# Nanobody mutations against a Bacillota acylphosphatase

Target, acylphosphatase from Bacillota: MVLRYHMLVSGLVQGVGFRYFVWQNALRLHLTGWVKNLDSGDVELEAEGPADQLDTFIKQVEKGSRFSRVEFVKVDAIEPTHSHSFEILN

Starting nanobody, numbered sequentially along the chain: QVQLQESGGGSVQAGGSLRLSCVASGSNVRLNIADWYRQAPGKQRELVAGIASIGLTAYGDFVKGRFTISRDNAKNTVYLQMDSLKPEDTAVYYCAALIGGRPTDDAEYWGHGTQVTVSS

Modelled complex:
């Protein structure tokens, strides 16, 4: 079953390689979507794929990368767009 | 076009010091995370130190305060100051960094390595 999530990630998540971390994990799990920095200091992303792989991905995002400190992750289900790649938008 | 080049390796006596440098070159180069790794013969490559663009640092457990990573963003250069060197520190030291002018261009690059040899 293919799902798509919109995620908003708060904390120390910019300037620490976090978008690259997200991108690498999405590729390993064969997910599509995108990730970007927001002017607020948050990171925004969408990820699409099998439910099991998305659950793993969310846990990795919550754990964060080596220099990051993830304080809060808001996850919302959204309609799949049938995307074909995972991109870093900014 | 983007390249990382290490320098500063060599031979020293135990207890001595070396300073390694890693320079990123190319058009629109911006260092994000930069790391030093090392690999001794017959061993797996291991993380020595890392530094984020905002200046946060992390070190491998074996470092125990003997090494210091730093960066000079104006020169696109990362340094590893190695003090109190031990024969166990003998290895090839590699610079690795996440580099891109734009976020969509970010990629991981590796230098060719520089030999550090510590004699007792």

All structures, and every gain, loss or tie in binding, were computed rather than measured.

## A52->V + S53->F

A52->V + S53->F on the binder: predicted binding far down against the template (the best design so far, here the starting one). In CDR2, A52 had rested on target V16 and F67, and S53 had hydrogen-bonded to the backbone of target G15. The mutant could not be placed reliably and was dropped. Larger side chains may not have fitted so close to the target loop.

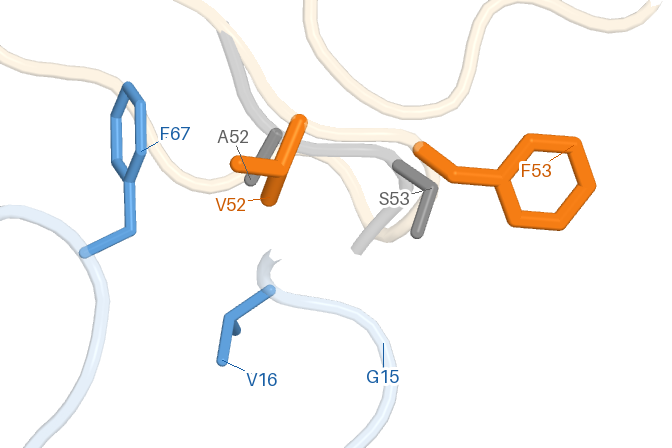
A52->V + S53->F by target G15, V16 and F67, with old side chains gray, new ones orange and target residues blue. The close-ups each come from a single predicted structure, whose polar contacts are dashed; only those that persist from model to model count as bonds in the text.

## R102->P + D106->I

With R102->P + D106->I, the binder was predicted to hold the target more tightly. Neither CDR3 position had made a lasting contact before. Now P102 lay against target I88, L89 and N90, and I106 against target Y20. Trading charged side chains for nonpolar ones probably helped cover this largely hydrophobic patch. The mutant became the template.

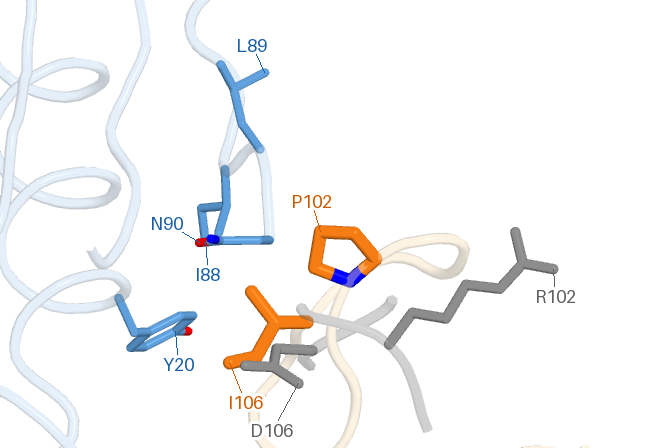
R102->P + D106->I with target Y20, I88, L89 and N90.

## N32->D + L56->N + A58->E + G100->Q

In a word, the prediction for N32->D + L56->N + A58->E + G100->Q was better. Binder E58 added a salt bridge to target R66 while staying against F67. Q100, replacing an unengaged glycine, hydrogen-bonded to target R19 and the N90 backbone. D32 preserved the bond to the target G17 backbone, whereas N56 gave up most of the leucine's contact with target F67.

Binder P102 also left the target's C-terminus, where binder T104 now met N90. The new polar bonds plausibly outweighed the lost packing, though no mutation was tested alone. All four entered the template.

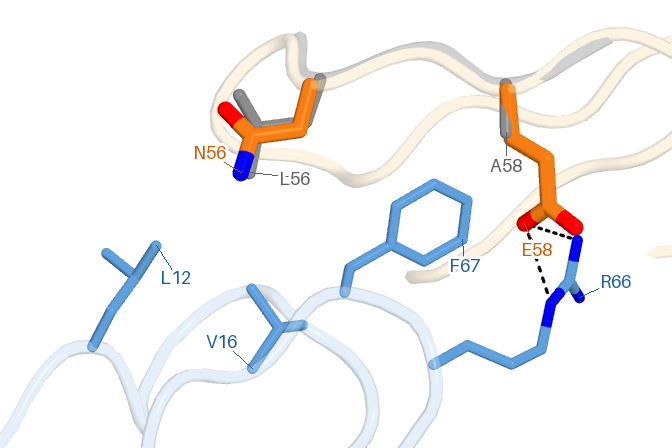
L56->N + A58->E with target L12, V16, R66 and F67.

## I33->M + L98->M

I33->M + L98->M on the binder: computed binding sharply down, so the template stood. I33 in CDR1 had fitted against target V16, G17 and F67, but M33 reached only F67. M98 still met target Y20. Binder D32 lost its bond to target G17, and binder T104 its contact with N90. Flexible methionine may have filled the space at 33 less well than branched isoleucine, although position 98 could have shared the blame.

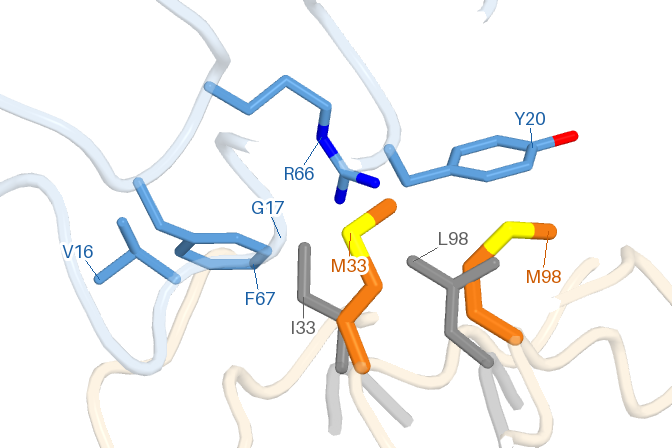
I33->M + L98->M with target V16, G17, Y20 and F67.

## D35->Y + T57->L

With D35->Y + T57->L, the modelled binder appeared to bind far less tightly and was discarded. Binder D35 had formed a salt bridge with target R66, whereas Y35 leaned on target F67. Position 57 only grazed F67 either way. The binder's D32 and T104 again lost their contacts with target G17 and N90. Aromatic packing seemed a poor substitute for the charge pair.

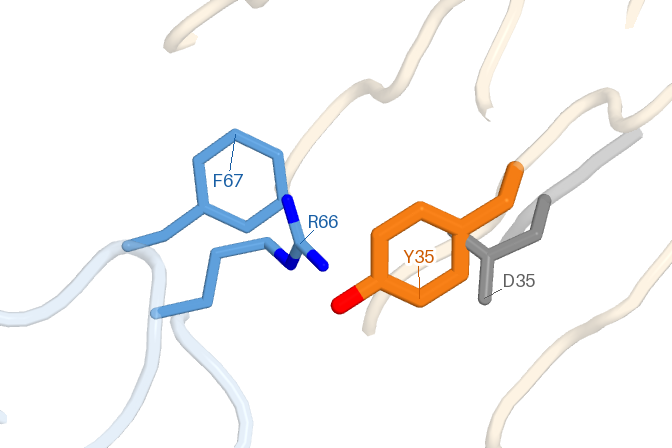
D35->Y with target R66 and F67.

## S53->N + E58->Y

Summed up briefly, S53->N + E58->Y was predicted to be much worse, and was not kept. Binder N53 retained the backbone-to-backbone bond with target G15 and sat against it, but lacked serine's additional hydrogen bond. Y58 stayed on target F67 without the salt bridge to R66. Both positions thus kept touching the target while losing a polar interaction, and either loss could have mattered.

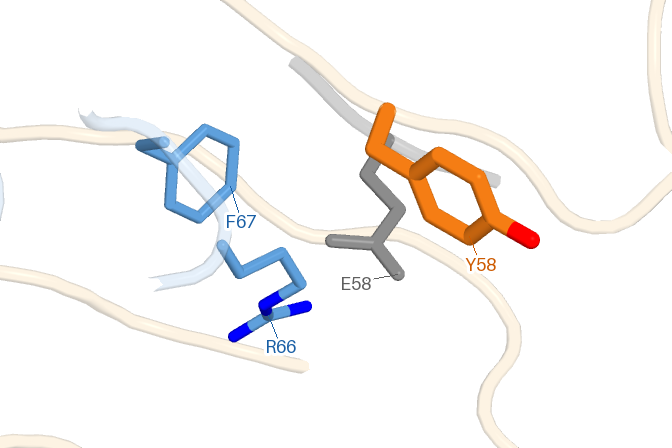
E58->Y with target R66 and F67.

## I33->L + N56->S + L98->D + E108->D

I33->L + N56->S + L98->D + E108->D on the binder: predicted binding far below the template, which stayed. L33 kept the isoleucine's partners, S56 settled on target F67, and D108 lost a faint contact with target Y20. D98 remained against Y20, putting a carboxylate where leucine had been, probably at a cost in shed water.

Binder P103 gained target W23 and I88, but binder D32, T104 and I106 lost their contacts with G17, N90 and Y20, respectively. So broad a rearrangement could not be pinned on one mutation.

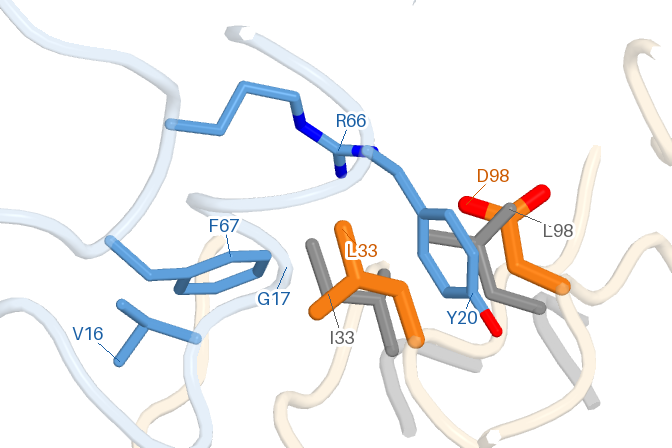
I33->L + L98->D with target V16, G17, Y20 and F67.

## E58->Y + Q100->F

With E58->Y + Q100->F, the binder was expected to bind much more weakly, and the template was retained. Y58 again kept target F67 but forfeited the R66 salt bridge. F100 merely brushed target R19, where glutamine had hydrogen-bonded to both R19 and the N90 backbone. Both mutants containing Y58 fared badly, suggesting that the acid mattered, though each had lost other bonds too.

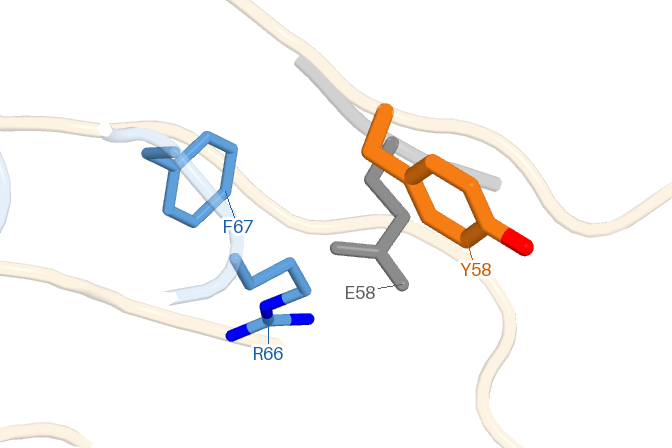
E58->Y beside target R66 and F67.

## D35->Q + I51->W + I54->Y + L98->I

The computed verdict on D35->Q + I51->W + I54->Y + L98->I was far worse, and none was adopted. No dependable complex emerged, so the new contacts were unknown. In the template, D35 had paired with target R66, I54 had nestled among target L12, G15 and V16, and L98 had covered target Y20, while I51 only skimmed F67. Removing the charge while adding bulky rings to CDR2 may have spoiled the fit.

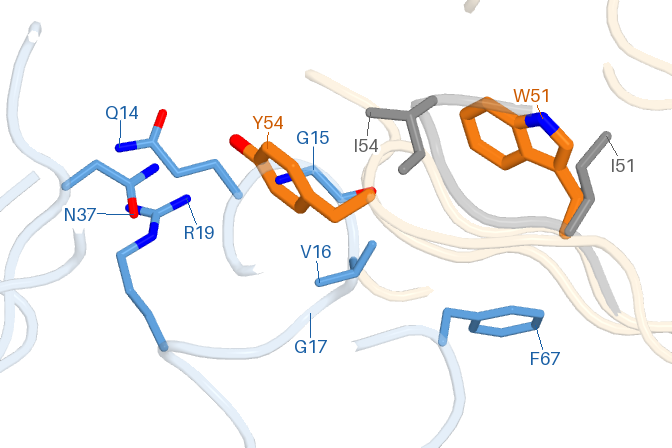
I54->Y + I51->W laid onto the template's pose, with target Q14, G15, V16, G17 and F67.

## I33->V + N56->D + T104->I + E108->D

I33->V + N56->D + T104->I + E108->D on the binder: modelled binding down, leaving the template unchanged. The shorter V33 held target V16 and F67 but no longer reached G17, and I104 lost threonine's contacts with target L89 and N90. D56 stayed marginal, while D108 made fuller contact with target Y20. That gain apparently did not offset the packing lost elsewhere.

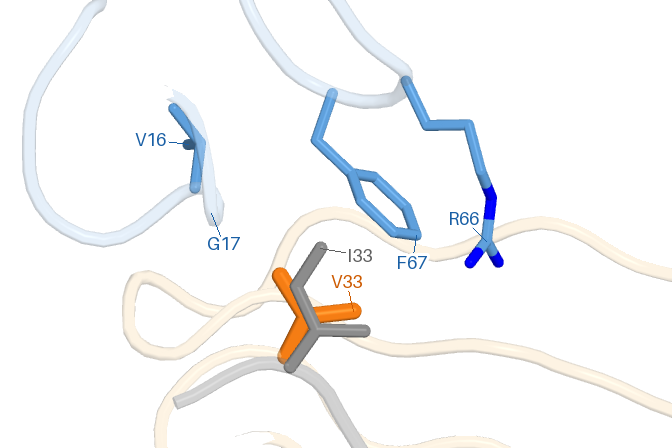
I33->V with target V16, G17, R66 and F67.

## D32->Y + L98->A

With D32->Y + L98->A, the binder appeared far weaker in the prediction and was set aside. Y32 lay on target Y20 instead of bonding to the G17 backbone, and A98 still touched Y20 with a much smaller side chain. Binder R30 gained a bond to the target N90 backbone and binder I106 reached W23, but binder I33, I54 and T104 parted from V16, L12 and N90, respectively. The new contacts seemingly could not replace a close fit on the target's L12 to G17 stretch.

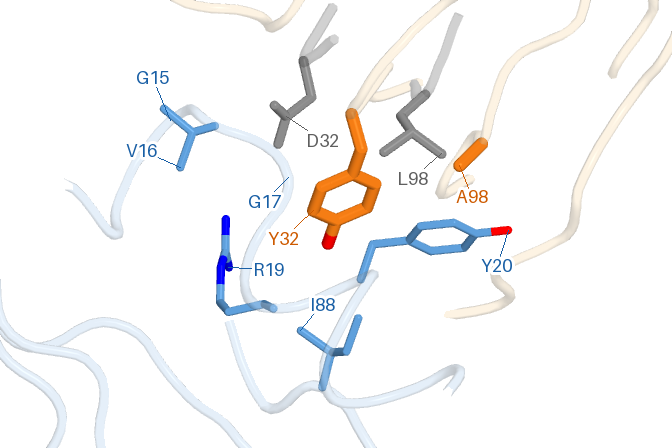
D32->Y + L98->A with target V16, G17, R19 and Y20.

## V29->L + G101->T

In a word, V29->L + G101->T was computed to be neutral. Neither binder position engaged the target consistently before or after, which probably explained why larger side chains were tolerated. The template was kept as it was.

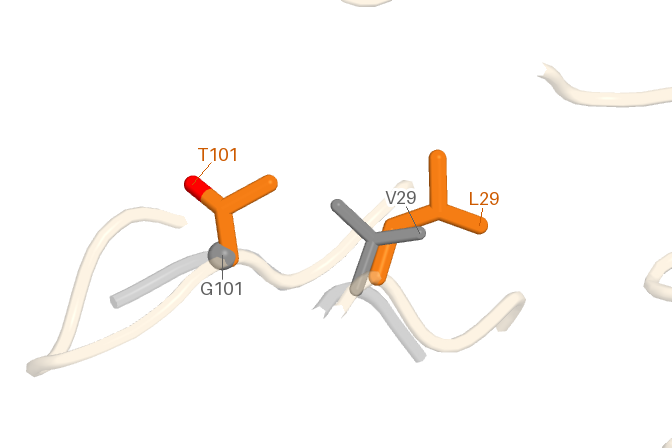
V29->L + G101->T, with no target residue near enough to draw.

## D32->E + N56->Y

D32->E + N56->Y on the binder: predicted binding level with the template, so neither was carried forward. The longer E32 kept the bond to the target G17 backbone, pressed on G15 and G17, and formed a salt bridge with R19. Y56 turned a glancing contact with target L12 into packing, while binder I33 lost target G17. The contacts did not explain why this richer interface brought no gain.

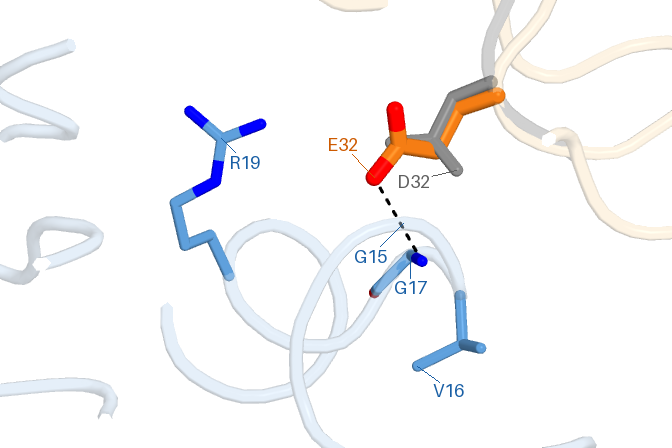
D32->E with target G15, V16, G17 and R19.

## I51->L + I54->L

With I51->L + I54->L, the binder was predicted to bind less tightly and was rejected. Position 51 stayed at the fringe of target F67. L54 kept target L12 but lost isoleucine's packing on G15 and V16 and its backbone bond to G15, and binder D32 let go of target G17. As the two amino acids are isomers, shape at 54 probably mattered beyond hydrophobicity alone.

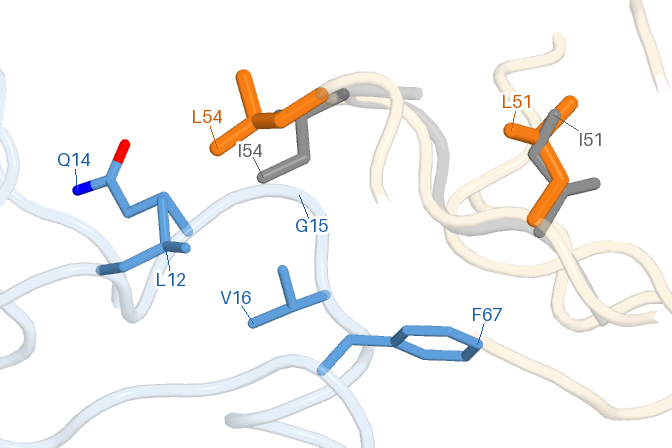
I54->L + I51->L with target L12, G15, V16 and F67.

## I51->V + I106->M

One word for the modelled effect of I51->V + I106->M would be better. V51, like isoleucine, hardly met target F67. M106 kept target Y20 and also reached I88, and binder E108 closed in on Y20. The longer, unbranched methionine may have been suited to spanning these target side chains. Both mutations joined the template.

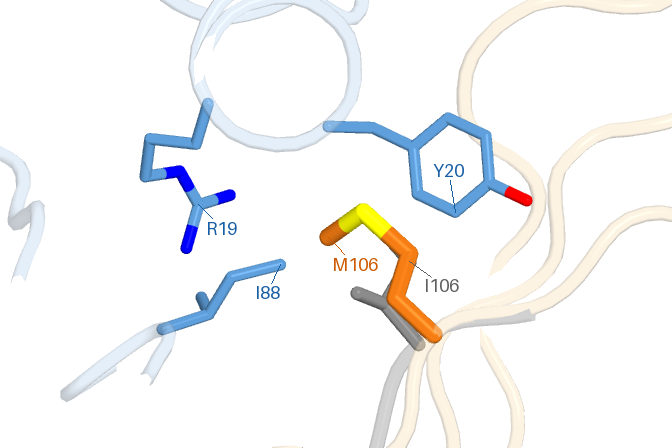
I106->M with target R19, Y20 and I88.

## V51->I + L98->I

V51->I + L98->I on the binder: computed binding flat, and the template stayed. Position 51 remained peripheral, and I98 lay on target Y20 as leucine had. Binder I54 gained a backbone bond to target G15, while binder N56 lost its bond and packing with F67 and binder E108 its packing on Y20. Unless the two effects cancelled, both conservative swaps were tolerated.

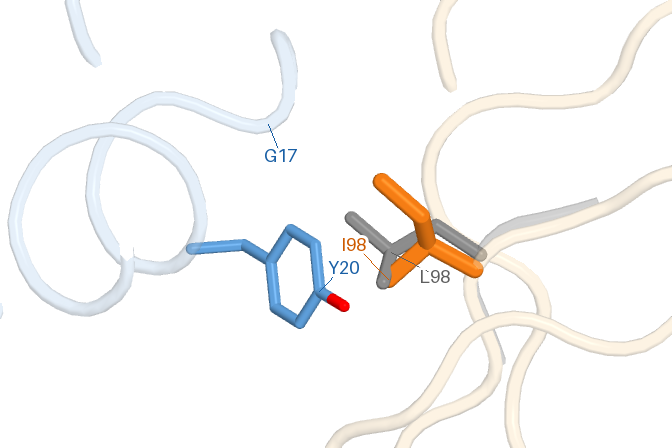
L98->I with target G17 and Y20.

## R30->S + M106->I

With R30->S + M106->I, the binder was expected to bind less tightly, and the mutations were dropped. Position 30 had no stable target partner in either form. I106 touched target I88 but not Y20, where methionine had spanned both, and binder E108 also came off Y20. This supported a benefit from methionine, although an effect of R30->S could not be excluded.

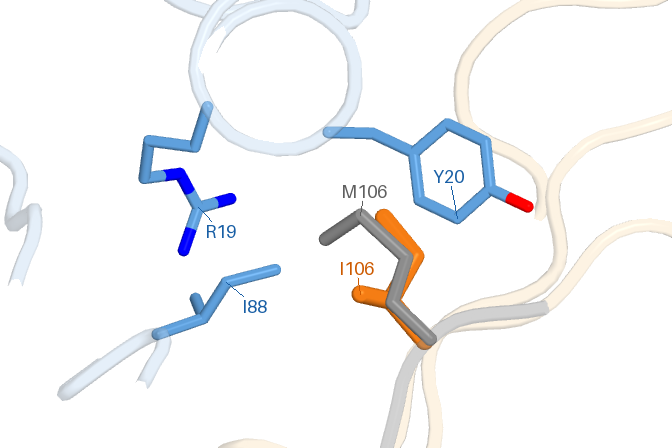
M106->I with target R19, Y20 and I88.

## N32->D + I51->V + L56->N + A58->E + G100->Q + R102->P + D106->M

The best design carried these mutations. Its interface was modelled with confidence, and it was predicted to bind far better than the starting nanobody.

Final sequence: QVQLQESGGGSVQAGGSLRLSCVASGSNVRLDIADWYRQAPGKQRELVAGVASIGNTEYGDFVKGRFTISRDNAKNTVYLQMDSLKPEDTAVYYCAALIQGPPTDMAEYWGHGTQVTVSS

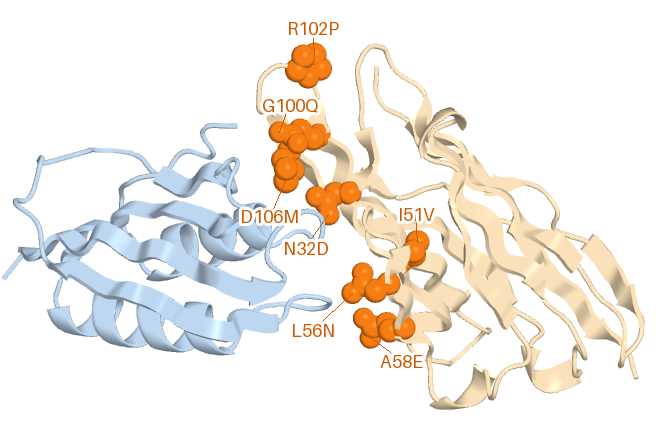
The final complex, with the target pale blue, the binder pale orange and side chains that differ from the start as orange spheres.

The predictions favored a close fit around target G15, V16, G17 and F67. On the binder, this meant isoleucine at 33 and 54, small residues at 52 and 53, and hydrogen bonds from S53 and position 32 to the target backbone. They also favored acids at binder 35 and 58, both paired with target R66.

In CDR3, the preferred designs put leucine or isoleucine at 98 against target Y20, and methionine at 106 across Y20 and I88. They carried proline at 102, with polar Q100 and T104 meeting the target's C-terminus. Binder positions 29, 56 and 101 looked more permissive.

The predictions argued against aromatic residues in place of the polar partners at binder 32, 35, 53, 58 and 100, against reshaping I33 or I54, and against an acidic or very small residue at 98. Because mutations always came in groups, each of these single-position preferences remained an inference.